The binder covers a stretch of a bacterial DUF35 domain-containing protein where several strands run alongside loops rich in proline and charged residues. It is a 76-residue minibinder that meets this surface with two helices. All structures and binding effects described here are predicted by computation, and none has been measured in a laboratory.

Target sequence: MSPEIANHWRLRKQRLRLIGEICLNCEVVIFPPRDICPNCNQEARTPYELSGKGNVESWALVDRDEAPPRFKKQAPYIVAHIRTEEGPVITARLTDLNWREIKVPDGNGDWFWRKEYDVKKGMPVEAVTRLYFEDGERGPLIYGYKFRPPIRQITQTGSPVHSQGSS

Starting binder: MLEEILKKLKEARNKAHDLWDNLLKEHWEAKEKGGDPNARALFIFVIYAFHLYNMLFELIEKVKEEIKKEKEKENQ

Folding the sequences together gives this model.
């Protein structure tokens, strides 16, 4: 294991797990971590690992002009605001979405193909670990959570289902 | 003085978290009114506030790493 990979393991644990907090006074779940309960202002440092399950409340395709500088080269990509089972909303990219191509007029009497991703308000999603970006040409790979549609267990219910990852 | 810097960064992180929460509420209110032209812009603002929080979180983790390295050198 390279020294840079080893150095990133502590940061990876924080990025790879949805570790929030729970306020022992209010019993609210807090994400992302902030040490202080936003409801009652008491100290709330008790770790709480969220299940990673939730539903899309809103989403948008983020283009290059809109993307934060750190992520412009990865645009376009889809971001969602996800209501978790535990209550907090998480802002995160979606991945592993089914998609199809559609024709879109180009304004000049022609058309071009565009991917249309299968995303709807209310759809269930779950957290997964995915590559976010490379930290420089020779730096380490940076991983974090993204959300995807749930994967059916094919060995329990019947015929295989094929899906193709995207991000 | 890394510990004092860490304390100040955690305060800044919490202000970024508050901003993110407030922008998210504004976004939901704009969506509920229907046709509010600000709903898209607020969606984007929430994304940037989230990244601000994450940048502060990353810096906090780097400072924690430097504090840990100093303690390891003291124990040699």
């Amino acid at each position: 294991m390279s020294p840079e990979i080893a150095n990133h393991w502590r940061l990876r644990k924080q990025r790879l797990r949805l570790i929030g907090e729970i306020c022992l006074n209010c019993e609210v779940v807090i994400f992302p971590p902030r040490d202080i309960c936003p409801n009652c202002n008491q100290e709330a440092r008790t770790p709480y690992e969220l299940s990673g399950k939730g539903n899309v409340e809103s989403w948008a395709l983020v283009d290059r002009d809109e993307a934060p500088p750190r992520f412009k080269k990865q645009a376009p990509y889809i971001v969602a605001h996800i209501r978790t089972e535990e209550g907090p909303v998480i802002t995160a990219r979606l991945t592993d979405l089914n998609w199809r191509e559609i024709k879109v007029p180009d304004g000049n009497g022609d058309w071009f193909w565009r991917k249309e991703y299968d995303v709807k308000k209310g759809m269930p999603v779950e957290a997964v670990t995915r590559l976010y970006f490379e930290d420089g040409e020779r730096g380490p790979l940076i991983y974090g959570y993204k959300f995807r549609p749930p994967i059916r267990q094919i060995t329990q219910t019947g015929s295989p289902v094929h899906s193709q990852g995207s991000s | 003085m890394l510990e004092e810097i860490l304390k100040k960064l955690k305060e800044a992180r919490n202000k970024a978290h508050d901003l993110w929460d407030n922008l998210l509420k504004e976004h939901w209110e704009a969506k509920e009114k229907g046709g509010d032209p600000n709903a898209r812009a607020l969606f984007i603002f929430v994304i940037y506030a989230f990244h601000l929080y994450n940048m502060l979180f990353e810096l906090i983790e780097k400072v924690k790493e430097e504090i840990k390295k100093e303690k390891e050198k003291e124990n040699q």

The binder's first helix runs from the target's Pro32–Asp35 loop to the strands around His81, while the second crosses those strands and follows the target from Glu66 to Phe71. Each variant is made from, and compared with, the parent, meaning the best design so far.

The first variant combines Arg13→Lys in the first helix with Phe43→Val in the second, and predicted affinity is far lower. In the parent, Arg13 hydrogen-bonds to the backbone of target Arg34 and pairs with Asp35, while Phe43 lies across target Ser58, Trp59, Ala60, Val79 and His81. Lysine keeps the charge but lacks arginine's flat head, and valine is much smaller than phenylalanine. Either could matter, but the model cannot place this variant reliably, so its contacts are unknown.

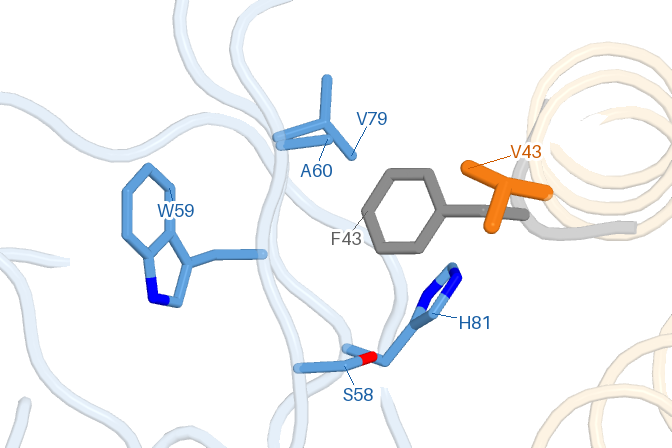
Phe43→Val, overlaid on the parent's pose near target Ser58, Trp59, Ala60, Val79 and His81, with the old side chain gray, the new one orange and target residues blue. Dashes in these pictures mark polar contacts in a single prediction; the text goes by what most predictions agree on, which may be fewer bonds.

Arg40→His with Phe50→Leu, both in the second helix, gives a predicted gain. Arg40 forms a salt bridge to target Glu66 and a hydrogen bond to the Leu61 backbone; His40 instead rests against Glu66 and hydrogen-bonds to it. Leu50 keeps the contact with target Thr91, and binder Phe43 now also reaches target Ala80. Smaller side chains may let the helix settle better, though neither change can be credited alone. Both are carried forward.

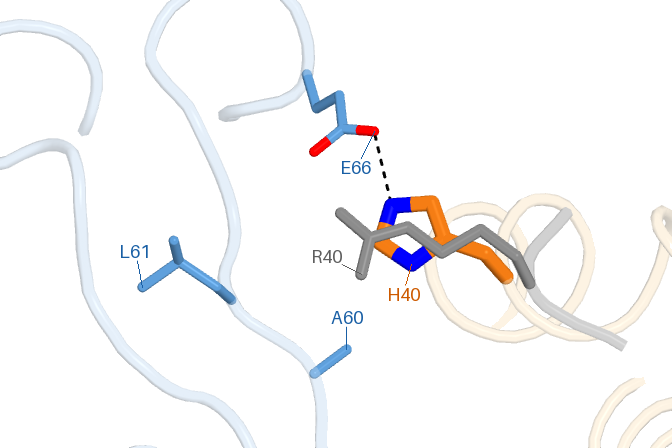
Arg40→His beside target Ala60, Leu61 and Glu66.

With Leu50→Met and Tyr53→Arg in the second helix, predicted affinity is about the same, and the parent stays. Methionine meets target Thr91 as leucine does. Arg53 still lies on target Pro32 but lacks tyrosine's hydrogen bond to the Pro33 backbone. Elsewhere, binder Phe57 gains contact with Pro32 while binder Arg13 releases target Arg34, so the effects may cancel.

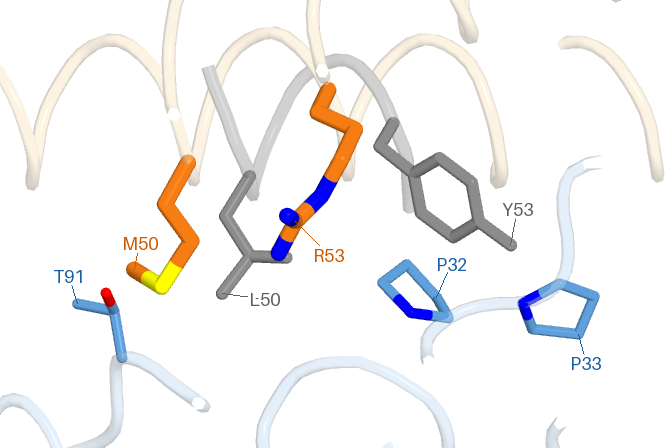
Tyr53→Arg and Leu50→Met with target Pro32, Pro33 and Thr91.

Arg13→Gln alone makes the design less likely to bind, by the model. The shorter, neutral glutamine holds neither target Arg34 nor Asp35. New links from binder Asn14 and Asp21 to Arg34 do not make up the difference, which suggests that arginine's reach and charge suit this loop.

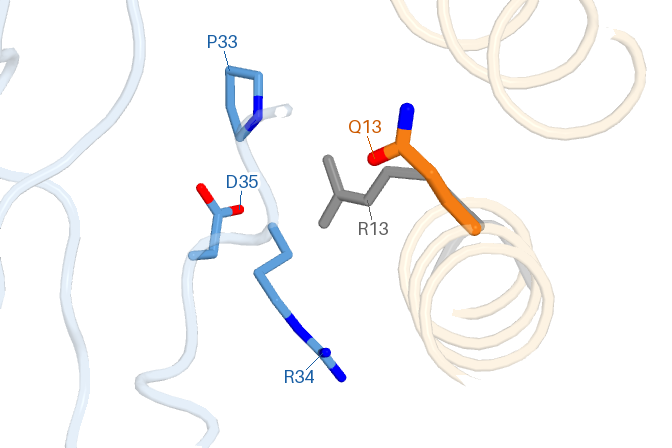
Arg13→Gln beside target Pro33, Arg34 and Asp35.

Glu65→Trp, late in the second helix, leaves predicted affinity essentially unchanged and is not kept. The glutamate has no stable partner, whereas tryptophan leans on the target's Arg10. An added contact at the rim of an interface need not improve it.

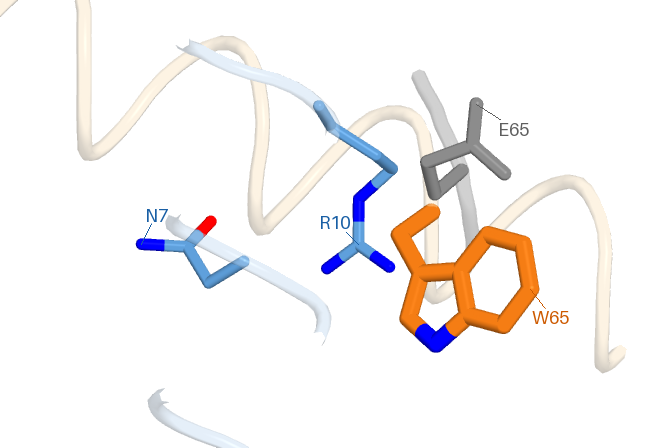
Glu65→Trp near target Asn7 and Arg10.

Arg13→Tyr brings a large predicted loss. Tyrosine hydrogen-bonds to the backbone of target Pro33 but gives up arginine's contacts with Arg34 and Asp35. Binder Asn14 and Tyr53 also lose hydrogen bonds to that loop's backbone, so the rigid ring probably disturbs its neighbours as well as removing the salt bridge.

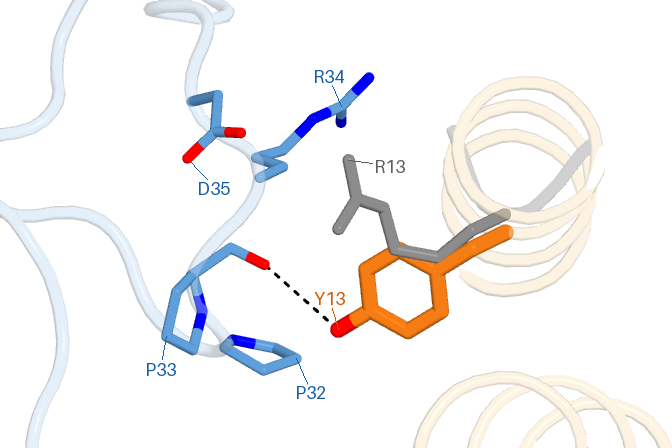
Arg13→Tyr against the target loop from Pro32 to Asp35.

For Trp28→Phe, in the first helix, predicted affinity is higher. The parent's tryptophan only grazes target Glu57, Ser58 and His81, while phenylalanine sits firmly against Glu57 and His81. The smaller ring appears to fit these strands better, and this variant becomes the parent.

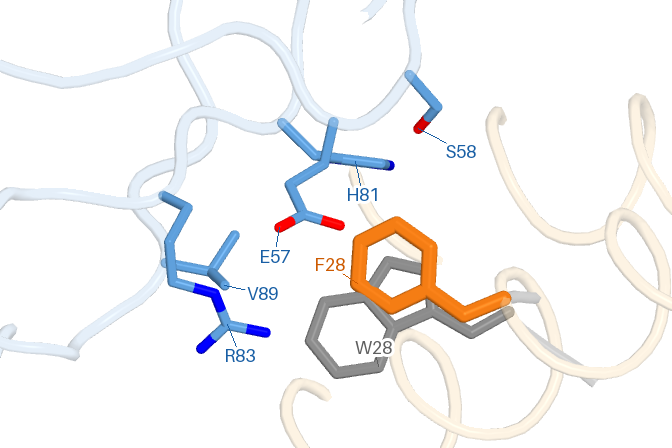
Trp28→Phe among target Glu57, Ser58, His81, Arg83 and Val89.

Ile47→Pro, in the middle of the second helix, is far less likely to bind, by the model. Isoleucine fits against target Pro68 and Val79, but no dependable placement emerges for the variant. Proline cannot donate the backbone hydrogen bond a helix needs, so it may distort the helix besides removing that hydrophobic side chain.

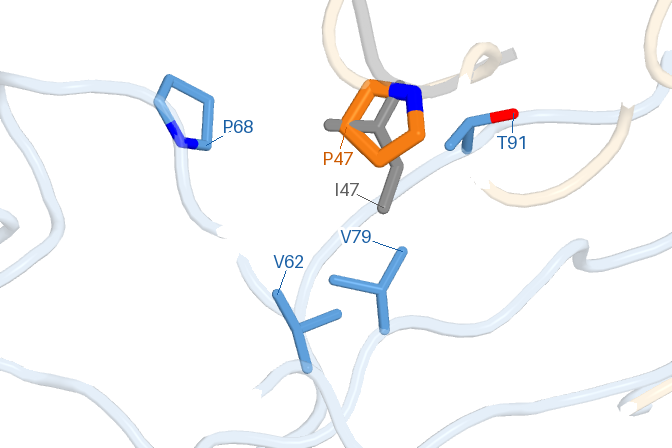
Ile47→Pro, overlaid on the parent's pose, with target Val62, Pro68, Val79 and Thr91.

Pairing Lys10→Arg in the first helix with Phe43→His sharply lowers predicted affinity. Binder Lys10 sits near the like-charged target Arg45, and arginine keeps that charge. Histidine puts a smaller, polar ring where Phe43 spans the target's strands. That seems the likelier cause, but the changes come together and the modelled complex is too uncertain to show new contacts.

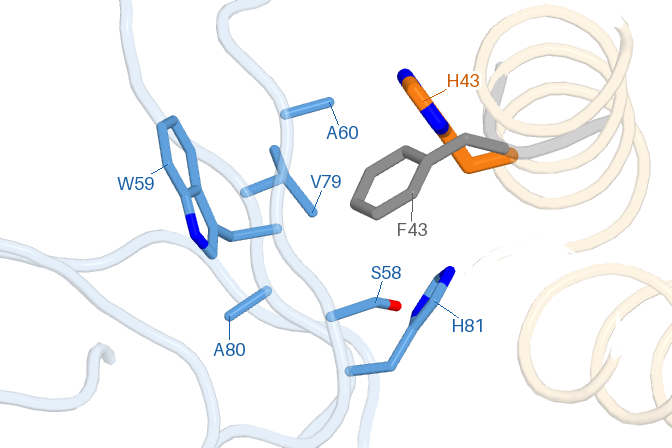
Phe43→His, overlaid on the parent's pose, with target Ser58 to Ala60 and Val79 to His81.

Phe28→Tyr with Leu50→Asn yields no clear predicted gain or loss, and neither is kept. Tyr28 retains the ring's contacts and adds a hydrogen bond to target Glu57, while Asn50 still meets target Thr91. Binder Lys31 gains a bond to target Ser58, but binder Asn14, His17 and Trp20 loosen their hold on the target's Pro32–Arg34 stretch, perhaps offsetting the additions.

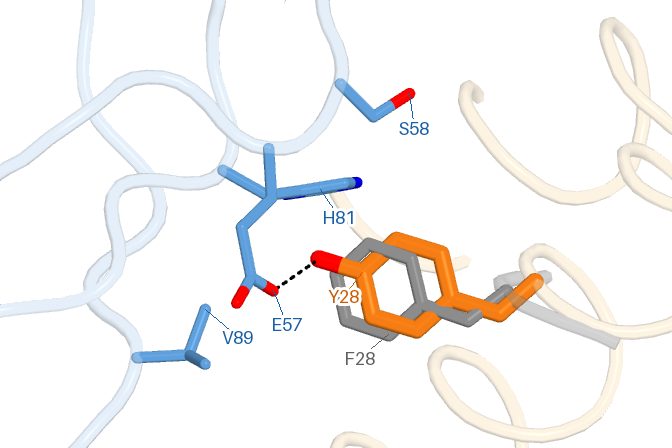
Phe28→Tyr with target Glu57, Ser58, His81 and Val89.

A large predicted loss follows Leu24→Ala and Ile44→Thr, one in each helix. Leu24 covers target His81 and Val89, and Ile44 presses on target Glu66; their replacements only brush His81 and Glu66. Binder Phe28 also leaves His81, and new contacts elsewhere do not compensate. Lost hydrophobic bulk is a plausible cause, though each change's share is unknown.

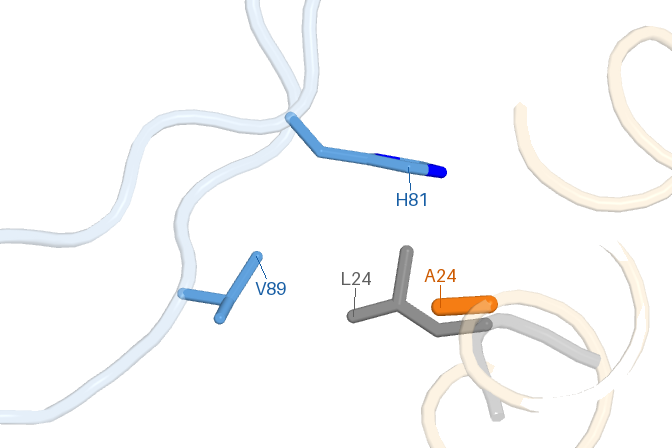
Leu24→Ala beside target His81 and Val89.

With Phe28→Met and Phe43→Val, predicted affinity is far lower. Methionine keeps the contacts with target Glu57 and His81, but valine reaches only Ala60 out of the broad target patch under Phe43. The contacts point to position 43, although this variant does not isolate it.

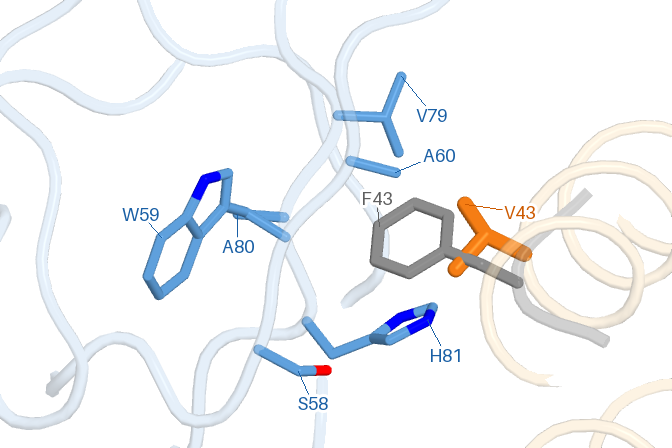
Phe43→Val over target Ser58 to Ala60 and Val79 to His81.

Leu50→Trp is about as likely to bind as the parent, by the model, so leucine stays. Tryptophan keeps the contact with target Thr91, hydrogen-bonds to its backbone and extends to Pro32, while the backbone of binder Asn14 loses a bond to target Arg34. Position 50 seems to accept very different side chains without rewarding extra size.

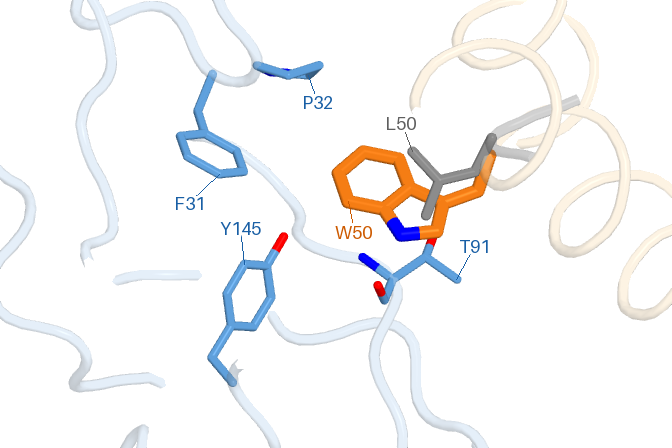
Leu50→Trp among target Phe31, Pro32, Thr91 and Tyr145.

Phe43→His together with Val46→Glu, a turn apart on the second helix, produces a large predicted loss. His43 touches only target Ala60, Glu46 loses valine's contact with target His81, and the whole binder shifts. A polar ring and a charge may both be poorly accommodated where nonpolar side chains cover the strands in the parent.

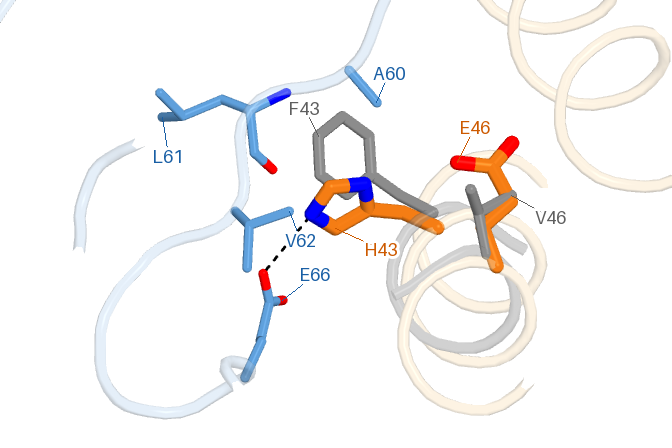
Phe43→His and Val46→Glu, with the parent overlaid on the variant's pose, near target Ala60, Leu61, Val62 and Glu66.

Val46→Thr and His51→Asp, also on the second helix, raise predicted affinity. Threonine, similar in shape to valine, stays against target His81 and adds a hydrogen bond to it. His51 has no lasting contact in the parent, whereas Asp51 forms a salt bridge with target Arg70. Binder Trp20 also settles onto target Thr91. Either change could account for the predicted gain, and both are carried forward.

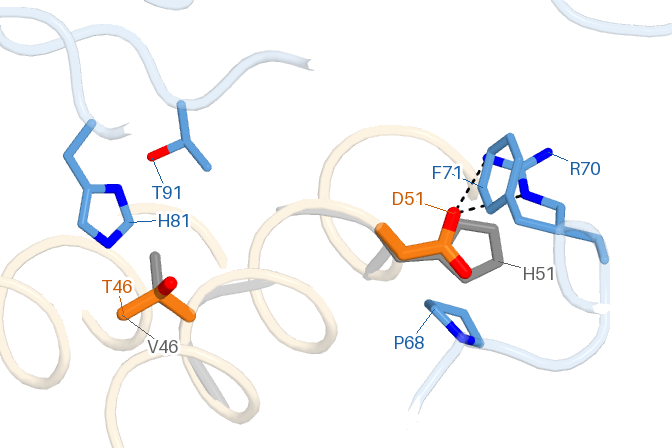
His51→Asp and Val46→Thr with target Pro68, Arg70, Phe71, His81 and Thr91.

After Asn14→Gly and Asn54→Gly, one in each helix, predicted affinity holds about level, and the parent stays. Gly14 lacks asparagine's hydrogen bonds to target Arg34, and Gly54 drops a faint contact with target Arg70. Binder Arg13 also lets go of Arg34, but binder Lys10 gains a salt bridge to target Asp35, which may compensate.

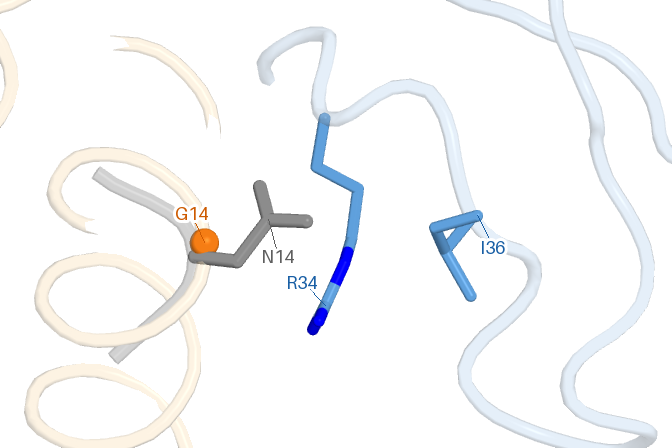
Asn14→Gly beside target Arg34 and Ile36.

The best design overall carries Trp28→Phe, Arg40→His, Val46→Thr, Phe50→Leu and His51→Asp, and its predicted affinity is far higher than that of the starting binder.

Final binder: MLEEILKKLKEARNKAHDLWDNLLKEHFEAKEKGGDPNAHALFIFTIYALDLYNMLFELIEKVKEEIKKEKEKENQ

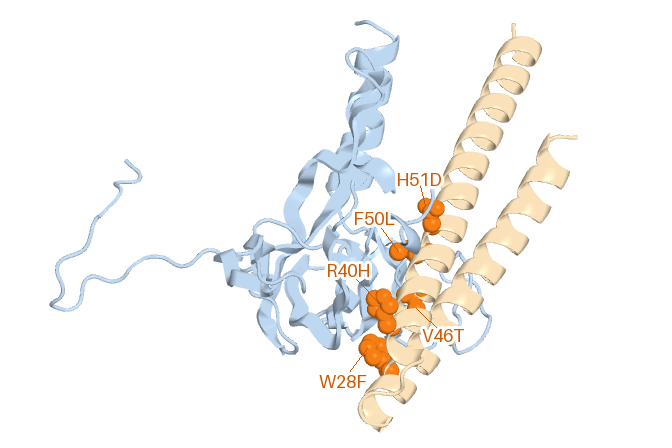
The whole final complex, with the target pale blue, the binder pale orange and the side chains that differ from the start as orange spheres.

Against this target, the predictions favor a binder that covers the strands with well-fitted hydrophobic side chains: Phe43 across the patch around target Ala60 and Val79, Leu24 and Phe28 at target His81, and Trp20 at target Val89 and Thr91. Beside them, Ile44 and Ile47 rest on target Glu66 and Pro68. The case for Phe43, Leu24 and Ile44 comes from paired changes, and that for Trp20 from contacts alone.

Around this core, the predictions favor matched polar partners. The clearest is binder Arg13 at target Arg34 and Asp35; paired changes also support His40 at target Glu66, Thr46 at target His81 and Asp51 at target Arg70. Binder position 50 is tolerant, and extra bulk there or at position 65 brings no predicted gain. The model argues against a neutral replacement for Arg13, a smaller or polar residue at 43 (including alongside a glutamate at 46), trimming Leu24 and Ile44 together, and proline in the middle of the second helix.